Nanobody design against a thioesterase domain-containing protein from Alphaproteobacteria

Target sequence: MTELSVTHPVVTRVAPAELGGPGAPLAEHCSAVAIAALREAVGAGFRMTSLALDVASHPLEDADVELTARIDKRARSIVFASVEARSGMRMVFSAQGLFSAASS

Starting nanobody, numbered sequentially rather than by an antibody scheme: QVQLVESGGGLVQAGGSLRLSCVVSGSLFSNAYHGWYRQAPGKQRELVAAIYNPRLIDYVDSVKGRFTISKDNAKKTVYLQMNSLKPEDTADYFCNLFSWVGGNIDVWGQGTQVTVSS

Backbone model:
Amino acid sequence: MTELSVTHPVVTRVAPAELGGPGAPLAEHCSAVAIAALREAVGAGFRMTSLALDVASHPLEDADVELTARIDKRARSIVFASVEARSGMRMVFSAQGLFSAASS
Amino acid sequence: QVQLVESGGGLVQAGGSLRLSCVVSGSLFSNAYHGWYRQAPGKQRELVAAIYNPRLIDYVDSVKGRFTISKDNAKKTVYLQMNSLKPEDTADYFCNLFSWVGGNIDVWGQGTQVTVSS
């Protein structure tokens, strides 16, 4: 069985304060949360080599934010992963991380 | 629309060489993961080689030192040079492209058969 796309998303929740609330989400907070979620989904043995992050400008609501992290493509030593953070239907941030195997 | 067309397969004696080509149509070539996979009868498709950029190249252990993946951006073509072929390399070989652009595009070619006779 190849592991191509046969993985379930990892869903977690964070409080608005972890994203820099109240007010609009802060990129430095969202990046730390995104990196942690991506690393959890990818698993041990990989080093992140790039990160792309988009953060919403709307104020955070007073409710937990749901993070959904997924593996978009997994090769032997190269992994593409993404995470979306949503408050209800509103996107709070999204990120894409490229990972490579840590030191062959 | 992204399409992948493989060519270069065929029948070859053990110890011989073949070069597979995968021509990519469309605009996604430069910022994409390119992989060669193979599937022998009754087996699961397995990664053979992959390239994202010159510093991110991967090979399955059984082909290291014998196979080389490369790409030509101008021709929008990904190559798999297969040297010192063995009967166990016999399989259908498939080109794959993955890109985040356009909503996680993951496209496969139709395949090209490689048969290595002893």
């Amino acid at each position: 069985m190849t592991e191509l796309s046969v993985t379930h998303p990892v869903v977690t929740r964070v409080a608005p304060a972890e994203l820099g609330g109240p007010g609009a989400p802060l990129a430095e907070h969202c990046s730390a949360v995104a990196i942690a979620a991506l690393r959890e989904a990818v698993g041990a043995g990989f080093r992140m080599t790039s990160l792309a992050l988009d953060v919403a400008s709307h104020p955070l609501e007073d409710a937990d934010v749901e993070l959904t992290a997924r593996i978009d493509k997994r090769a032997r030593s190269i992994v593409f992963a993404s995470v979306e953070a949503r408050s209800g239907m509103r996107m709070v941030f999204s990120a894409q991380g490229l990972f490579s195997a840590a030191s062959s | 629309q992204v399409q992948l067309v493989e060519s270069g397969g065929g029948l070859v004696q053990a110890g011989g060489s073949l070069r597979l080509s995968c021509v990519v149509s469309g605009s996604l070539f430069s910022n994409a993961y390119h992989g060669w996979y193979r599937q022998a009868p009754g087996k699961q498709r397995e990664l053979v080689a992959a390239i994202y950029n010159p510093r991110l190249i991967d090979y399955v252990d059984s082909v290291k030192g014998r196979f080389t993946i490369s790409k030509d951006n101008a021709k929008k073509t990904v190559y798999l040079q297969m040297n010192s072929l063995k009967p166990e390399d016999t399989a259908d070989y498939f080109c794959n492209l993955f890109s985040w652009v356009g909503g996680n595009i993951d496209v496969w070619g139709q395949g090209t058969q490689v048969t290595v006779s002893s």

Nothing here was measured; all structures and effects on binding were computed predictions.

The first mutant combined Y33W in CDR1 with N96F in CDR3 and was expected to be a much weaker binder than the starting design. The nanobody's Tyr33 had rested against the target's Lys73, Ala75 and Phe80, while its Asn96 hydrogen-bonded to Lys73. Both swaps added bulk, and phenylalanine could not keep that hydrogen bond. The mutant had no reliable binding pose, and the two effects could not be separated.

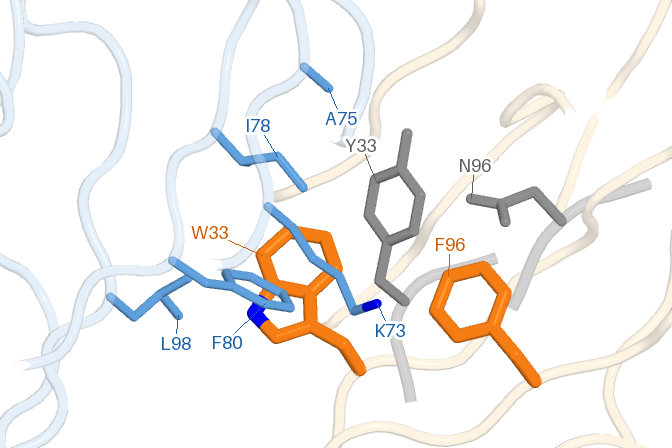
Y33W and N96F near Lys73, Ala75 and Phe80, with old side chains in gray, new ones in orange and target residues in blue. The close-ups each come from a single predicted structure, whose polar contacts are dashed; the description keeps to bonds found in a majority of the models.

Pairing Y33D with D106V was predicted to be strongly deleterious. The first swap replaced an aromatic ring with a short acid, and the second removed the salt bridge from Asp106 in CDR3 to the target's Lys73. Either could have accounted for the failure to dock convincingly.

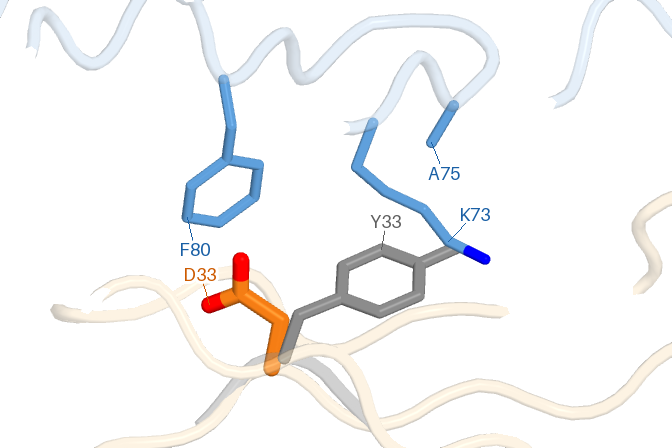
Y33D laid onto the earlier design's pose, beside Lys73, Ala75 and Phe80.

Y33T with F98G also gave a mutant expected to bind far more weakly. Phe98 in CDR3 had lain against the target's Asp72, Lys73 and Phe80, so the pair stripped two rings from the same patch. The complex became uncertain, plausibly because threonine and glycine left too much of that surface uncovered.

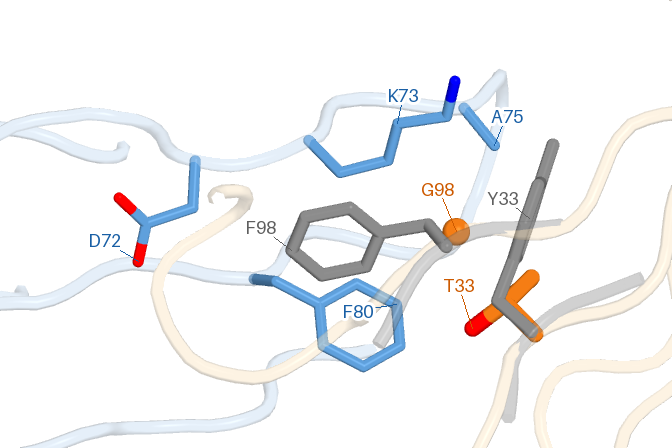
Y33T and F98G laid onto the earlier design's pose, near Asp72, Lys73, Ala75 and Phe80.

On its own, D106H was predicted to be highly deleterious. Histidine is larger than aspartate and lacks the negative charge that had paired with the target's Lys73. No dependable pose emerged, suggesting that the charge, the fit or both mattered here.

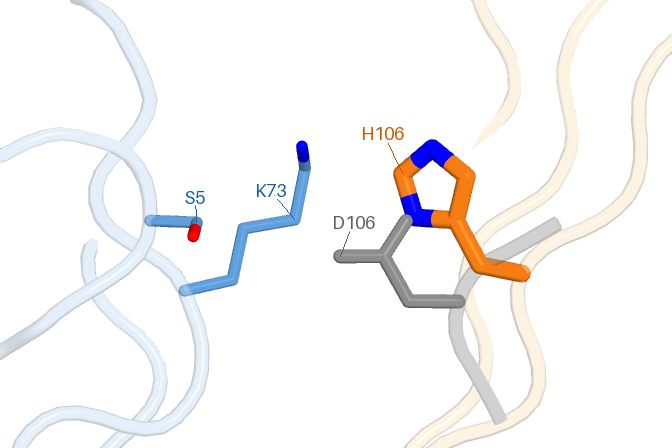
D106H with the target's Ser5 and Lys73.

The combination of Y52F in CDR2 and W100R in CDR3 was predicted to be neutral. Phe52 kept the tyrosine's contacts with the target's Phe80 and Leu98. Trp100 had hydrogen-bonded to Asp72 and covered Phe80 and the strand from Gln96 to Leu98. Arginine gave up Gly97 and Leu98 but formed a salt bridge with Asp72 and a hydrogen bond to the Ala81 backbone, perhaps offsetting the lost packing. The starting design remained the current lead.

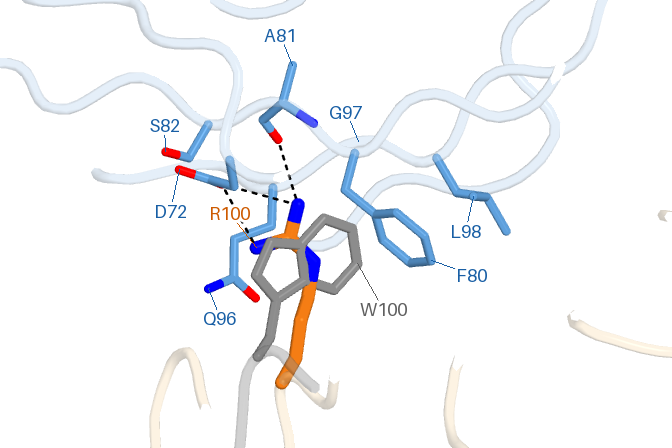
W100R among the target's Asp72, Phe80, Ala81, Gln96 and Leu98.

Y33D alone was expected to make a much weaker binder. This swap was therefore enough to unsettle the pose with Asp106 intact. Although the target's Lys73 offered a positive charge nearby, a small acid was probably a poor substitute for a ring lying against Ala75, Phe80 and the lysine's hydrocarbon chain.

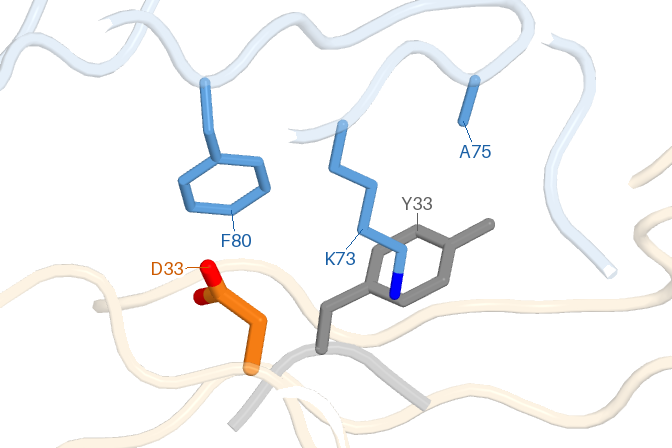
Y33D beside Lys73, Ala75 and Phe80.

For Y52F by itself, the predicted effect was neutral. The ring still met the target's Phe80 and Leu98, so the tyrosine hydroxyl appeared dispensable. The swap was not kept.

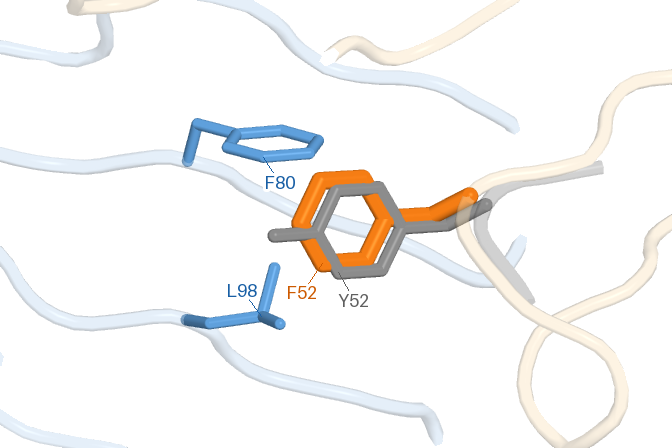
Y52F beside Phe80 and Leu98.

Y52N likewise left expected binding about the same, and was not adopted. The small, polar asparagine only grazed the target's Phe80 and Leu98, which implied that the original ring had contributed little overall.

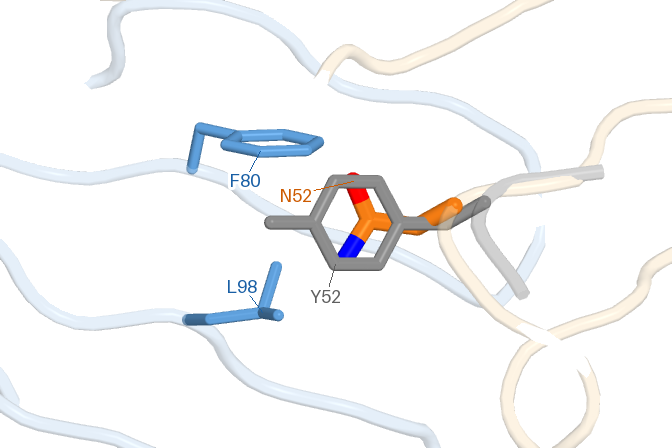
Y52N with the target's Phe80 and Leu98.

A mutant carrying D58R and F98S was predicted to be a far weaker binder. Asp58 in CDR2 had held a target loop through a salt bridge to Arg76 and hydrogen bonds to the side chain and backbone of Ser77. Arginine reversed that charge, while serine at 98 removed the ring next to the target's Phe80. No trustworthy pose was found, and the blame could not be divided.

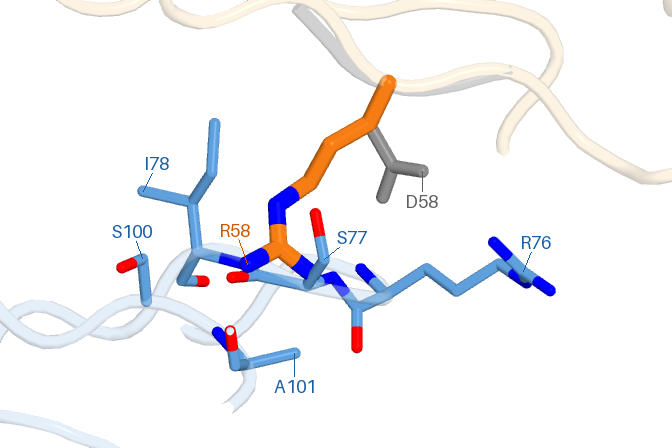
D58R laid onto the earlier design's pose, near Arg76, Ser77 and Ile78.

W100Y was predicted to be beneficial. Tyrosine preserved the hydrogen bond to the target's Asp72 and the packing on Asp72, Phe80 and Gln96. It let go of Gly97 and Leu98, but reached Ser82 and hydrogen-bonded to the Ala81 backbone, while the nanobody's Asp58 picked up a contact with Ile78. Arginine had reached the same backbone without a gain, so the advantage may have come from combining that bond with an aromatic ring. This mutant became the current lead.

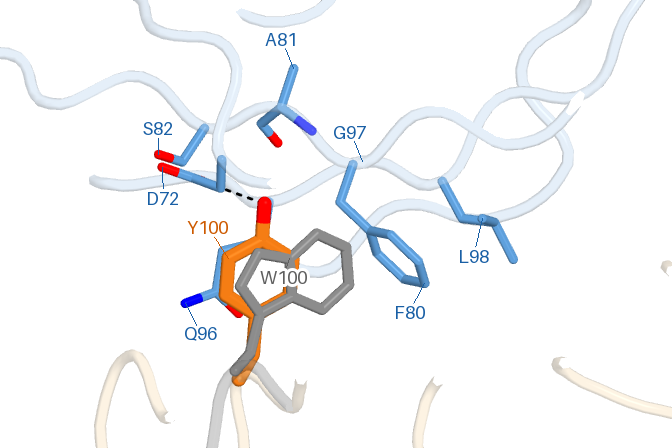
W100Y among Asp72, Phe80, Ala81, Ser82 and Gln96.

Adding Y52Q to the current lead was expected to weaken binding. Glutamine touched the target's Leu98 but lost Phe80. Since asparagine had been tolerated in the starting design, polarity alone was an unlikely explanation; losing Phe80 altogether may have mattered more.

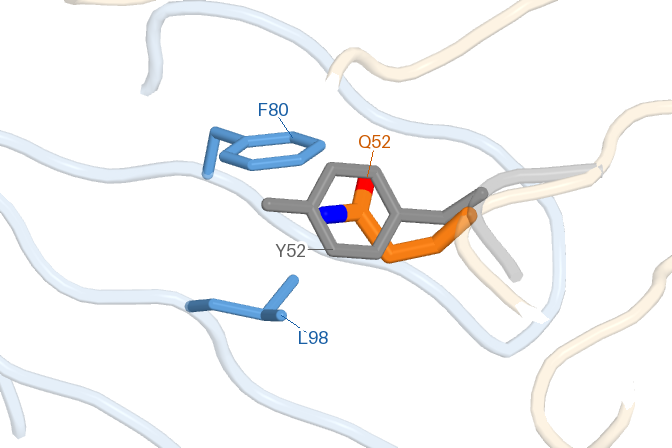
Y52Q near Phe80 and Leu98.

Together, Y52F and D58S were predicted to be severely deleterious. In the current lead, Asp58 lay along the target from Ala75 to Ile78, hydrogen-bonding to the Arg76 and Ser77 backbones and the Ser77 side chain. The mutant could not be placed with confidence. Y52F had been neutral earlier, so suspicion fell on serine, which is probably too short to maintain that network.

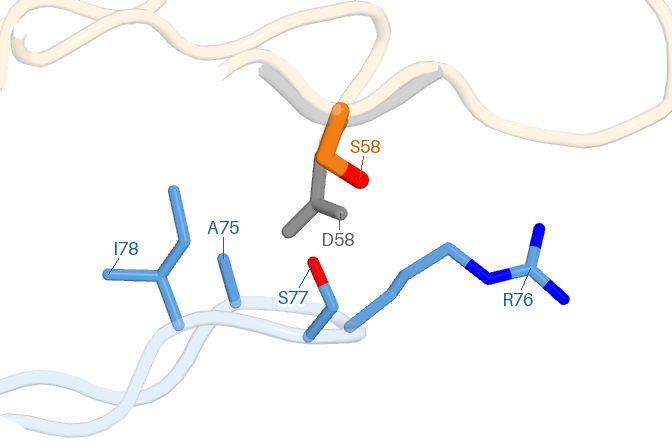
D58S laid onto the earlier design's pose, beside Ala75, Arg76, Ser77 and Ile78.

The mutant with Y52V and L56M, both in CDR2, was expected to be a stronger binder. Val52 kept the target's Phe80 and traded Leu98 for Ile78. Leu56 had touched only Ile78, whereas the longer, flexible methionine also reached Leu98 and Ser100. The nanobody's Asn31 gained a hydrogen bond to Ser50 and a contact with Leu98. The pair seemed to fit this largely hydrophobic patch better, though neither swap could be credited alone. Both were carried into the current lead.

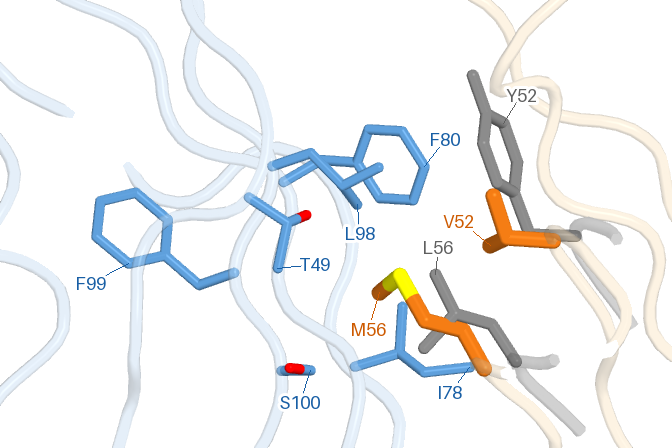
Y52V and L56M near Ile78, Phe80, Leu98 and Ser100.

V52A was predicted to be deleterious. Alanine retained the target's Phe80 but no longer reached Ile78, and the Asn31 bond to Ser50 and the Met56 contact with Leu98 disappeared too. In this background, valine's branched side chain apparently filled space that a single methyl group could not.

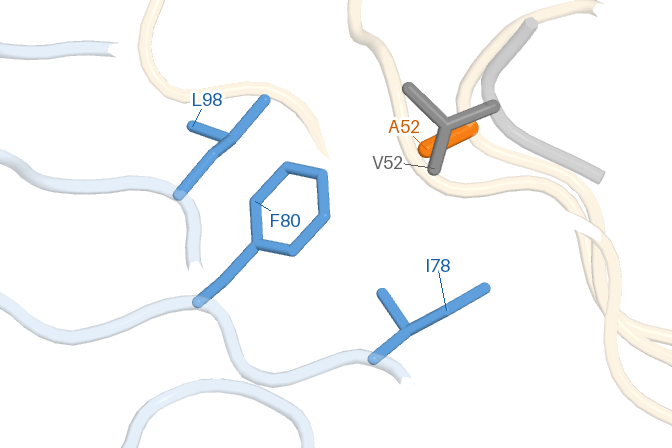
V52A beside Ile78, Phe80 and Leu98.

With D106S, the nanobody was expected to be a weaker binder. Serine made no lasting contact with the target, so the salt bridge to Lys73 went unreplaced. The penalty was milder than for histidine in the starting design, but both results pointed to a need for the negative charge.

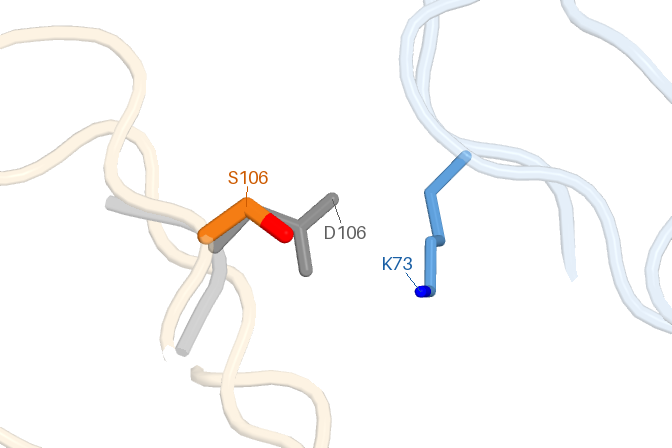
D106S and the target's Lys73.

The prediction for D58W was strongly deleterious. A bulky indole replaced the compact carboxylate that had accepted hydrogen bonds from the target's Arg76 and Ser77, and no credible pose remained. Lost bonds and crowding against the loop were both plausible causes.

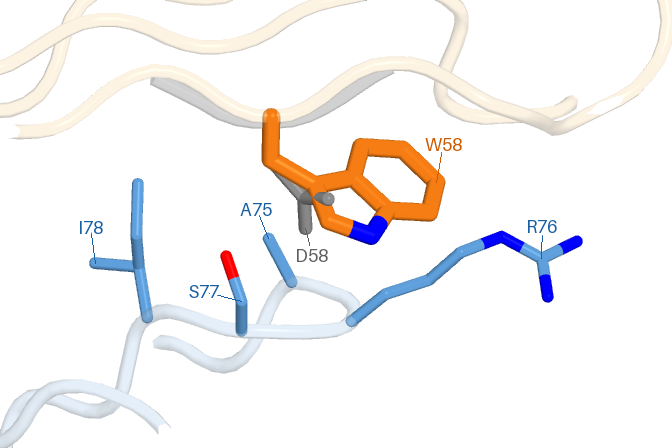
D58W laid onto the earlier design's pose, against Ala75, Arg76, Ser77 and Ile78.

F98Q was expected to produce a far weaker binder. Glutamine still touched the target's Lys73 and Phe80, and even hydrogen-bonded to Lys73, but lost Asp72. Elsewhere, Val52 gained Leu98, while Asn31 lost both Ser50 and Leu98, and Asp58 lost its bond to the Ser77 side chain. These distant changes suggested that the phenyl ring helped seat the whole nanobody, a role one new hydrogen bond could not fill.

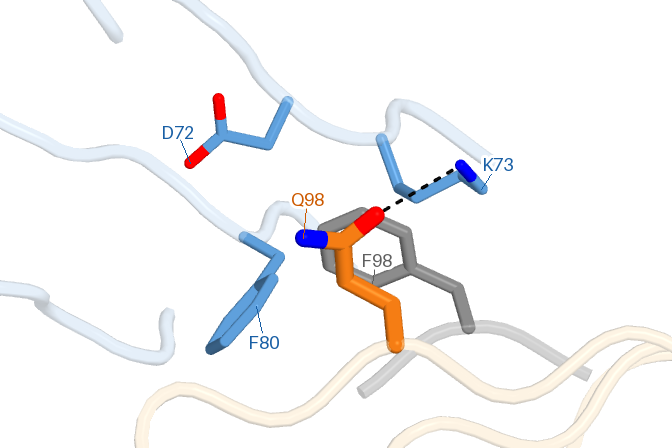
F98Q beside Asp72, Lys73 and Phe80.

Y33W as a single swap was predicted to be beneficial. In the current lead, Tyr33 touched only the target's Lys73 and Phe80; the broader indole added Arg74, Ala75 and Ile78. The nanobody's Tyr100 also gained Leu98, apparently helping to outweigh the loss of the Asn31 bond to Ser50 and the Met56 contact with Leu98. The swap was kept. Its earlier failure alongside N96F may thus have been due to that partner, although positions 52, 56 and 100 had also changed since then.

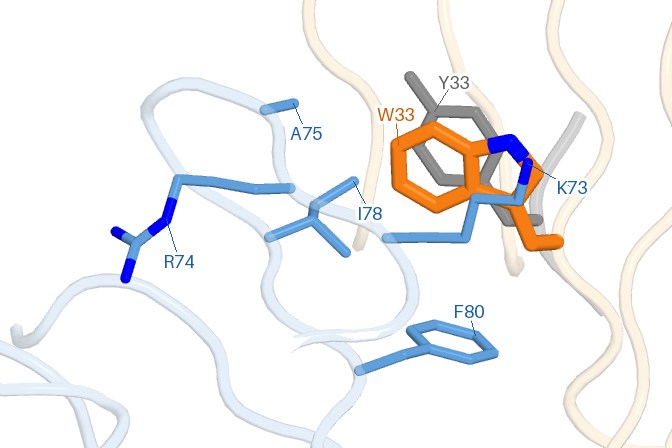
Y33W with Lys73, Arg74, Ala75, Ile78 and Phe80.

The best design carried Y33W, Y52V, L56M and W100Y. It had a confidently modelled interface and was expected to be a much stronger binder than the starting nanobody.

Final sequence: QVQLVESGGGLVQAGGSLRLSCVVSGSLFSNAWHGWYRQAPGKQRELVAAIVNPRMIDYVDSVKGRFTISKDNAKKTVYLQMNSLKPEDTADYFCNLFSYVGGNIDVWGQGTQVTVSS

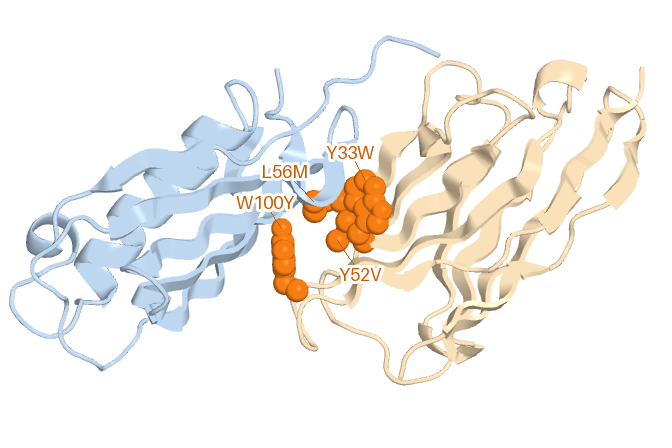
The final complex, with the target in pale blue, the nanobody in pale orange and side chains that differ from the start as orange spheres.

Overall, the predictions favored aromatic side chains around the target's Phe80 and Lys73: tryptophan at nanobody position 33, phenylalanine at 98, and tyrosine at 100, where it also hydrogen-bonded to Asp72 and the Ala81 backbone. Beside the target's Ile78, they favored the hydrophobic pair Val52 and Met56, with position 52 the more tolerant of change among the sites varied repeatedly. Polar anchors were best left in place, with Asp58 on the target's Arg76 and Ser77 loop and Asp106 opposite Lys73. The nanobody's Asn96 also bonded to Lys73 and its Asp61 paired with Arg76, though neither was tested alone. The changes to avoid, according to the predictions, were small or polar replacements for the rings at 33 and 98, glutamine or alanine at 52, and loss of the aspartate at 58 or 106.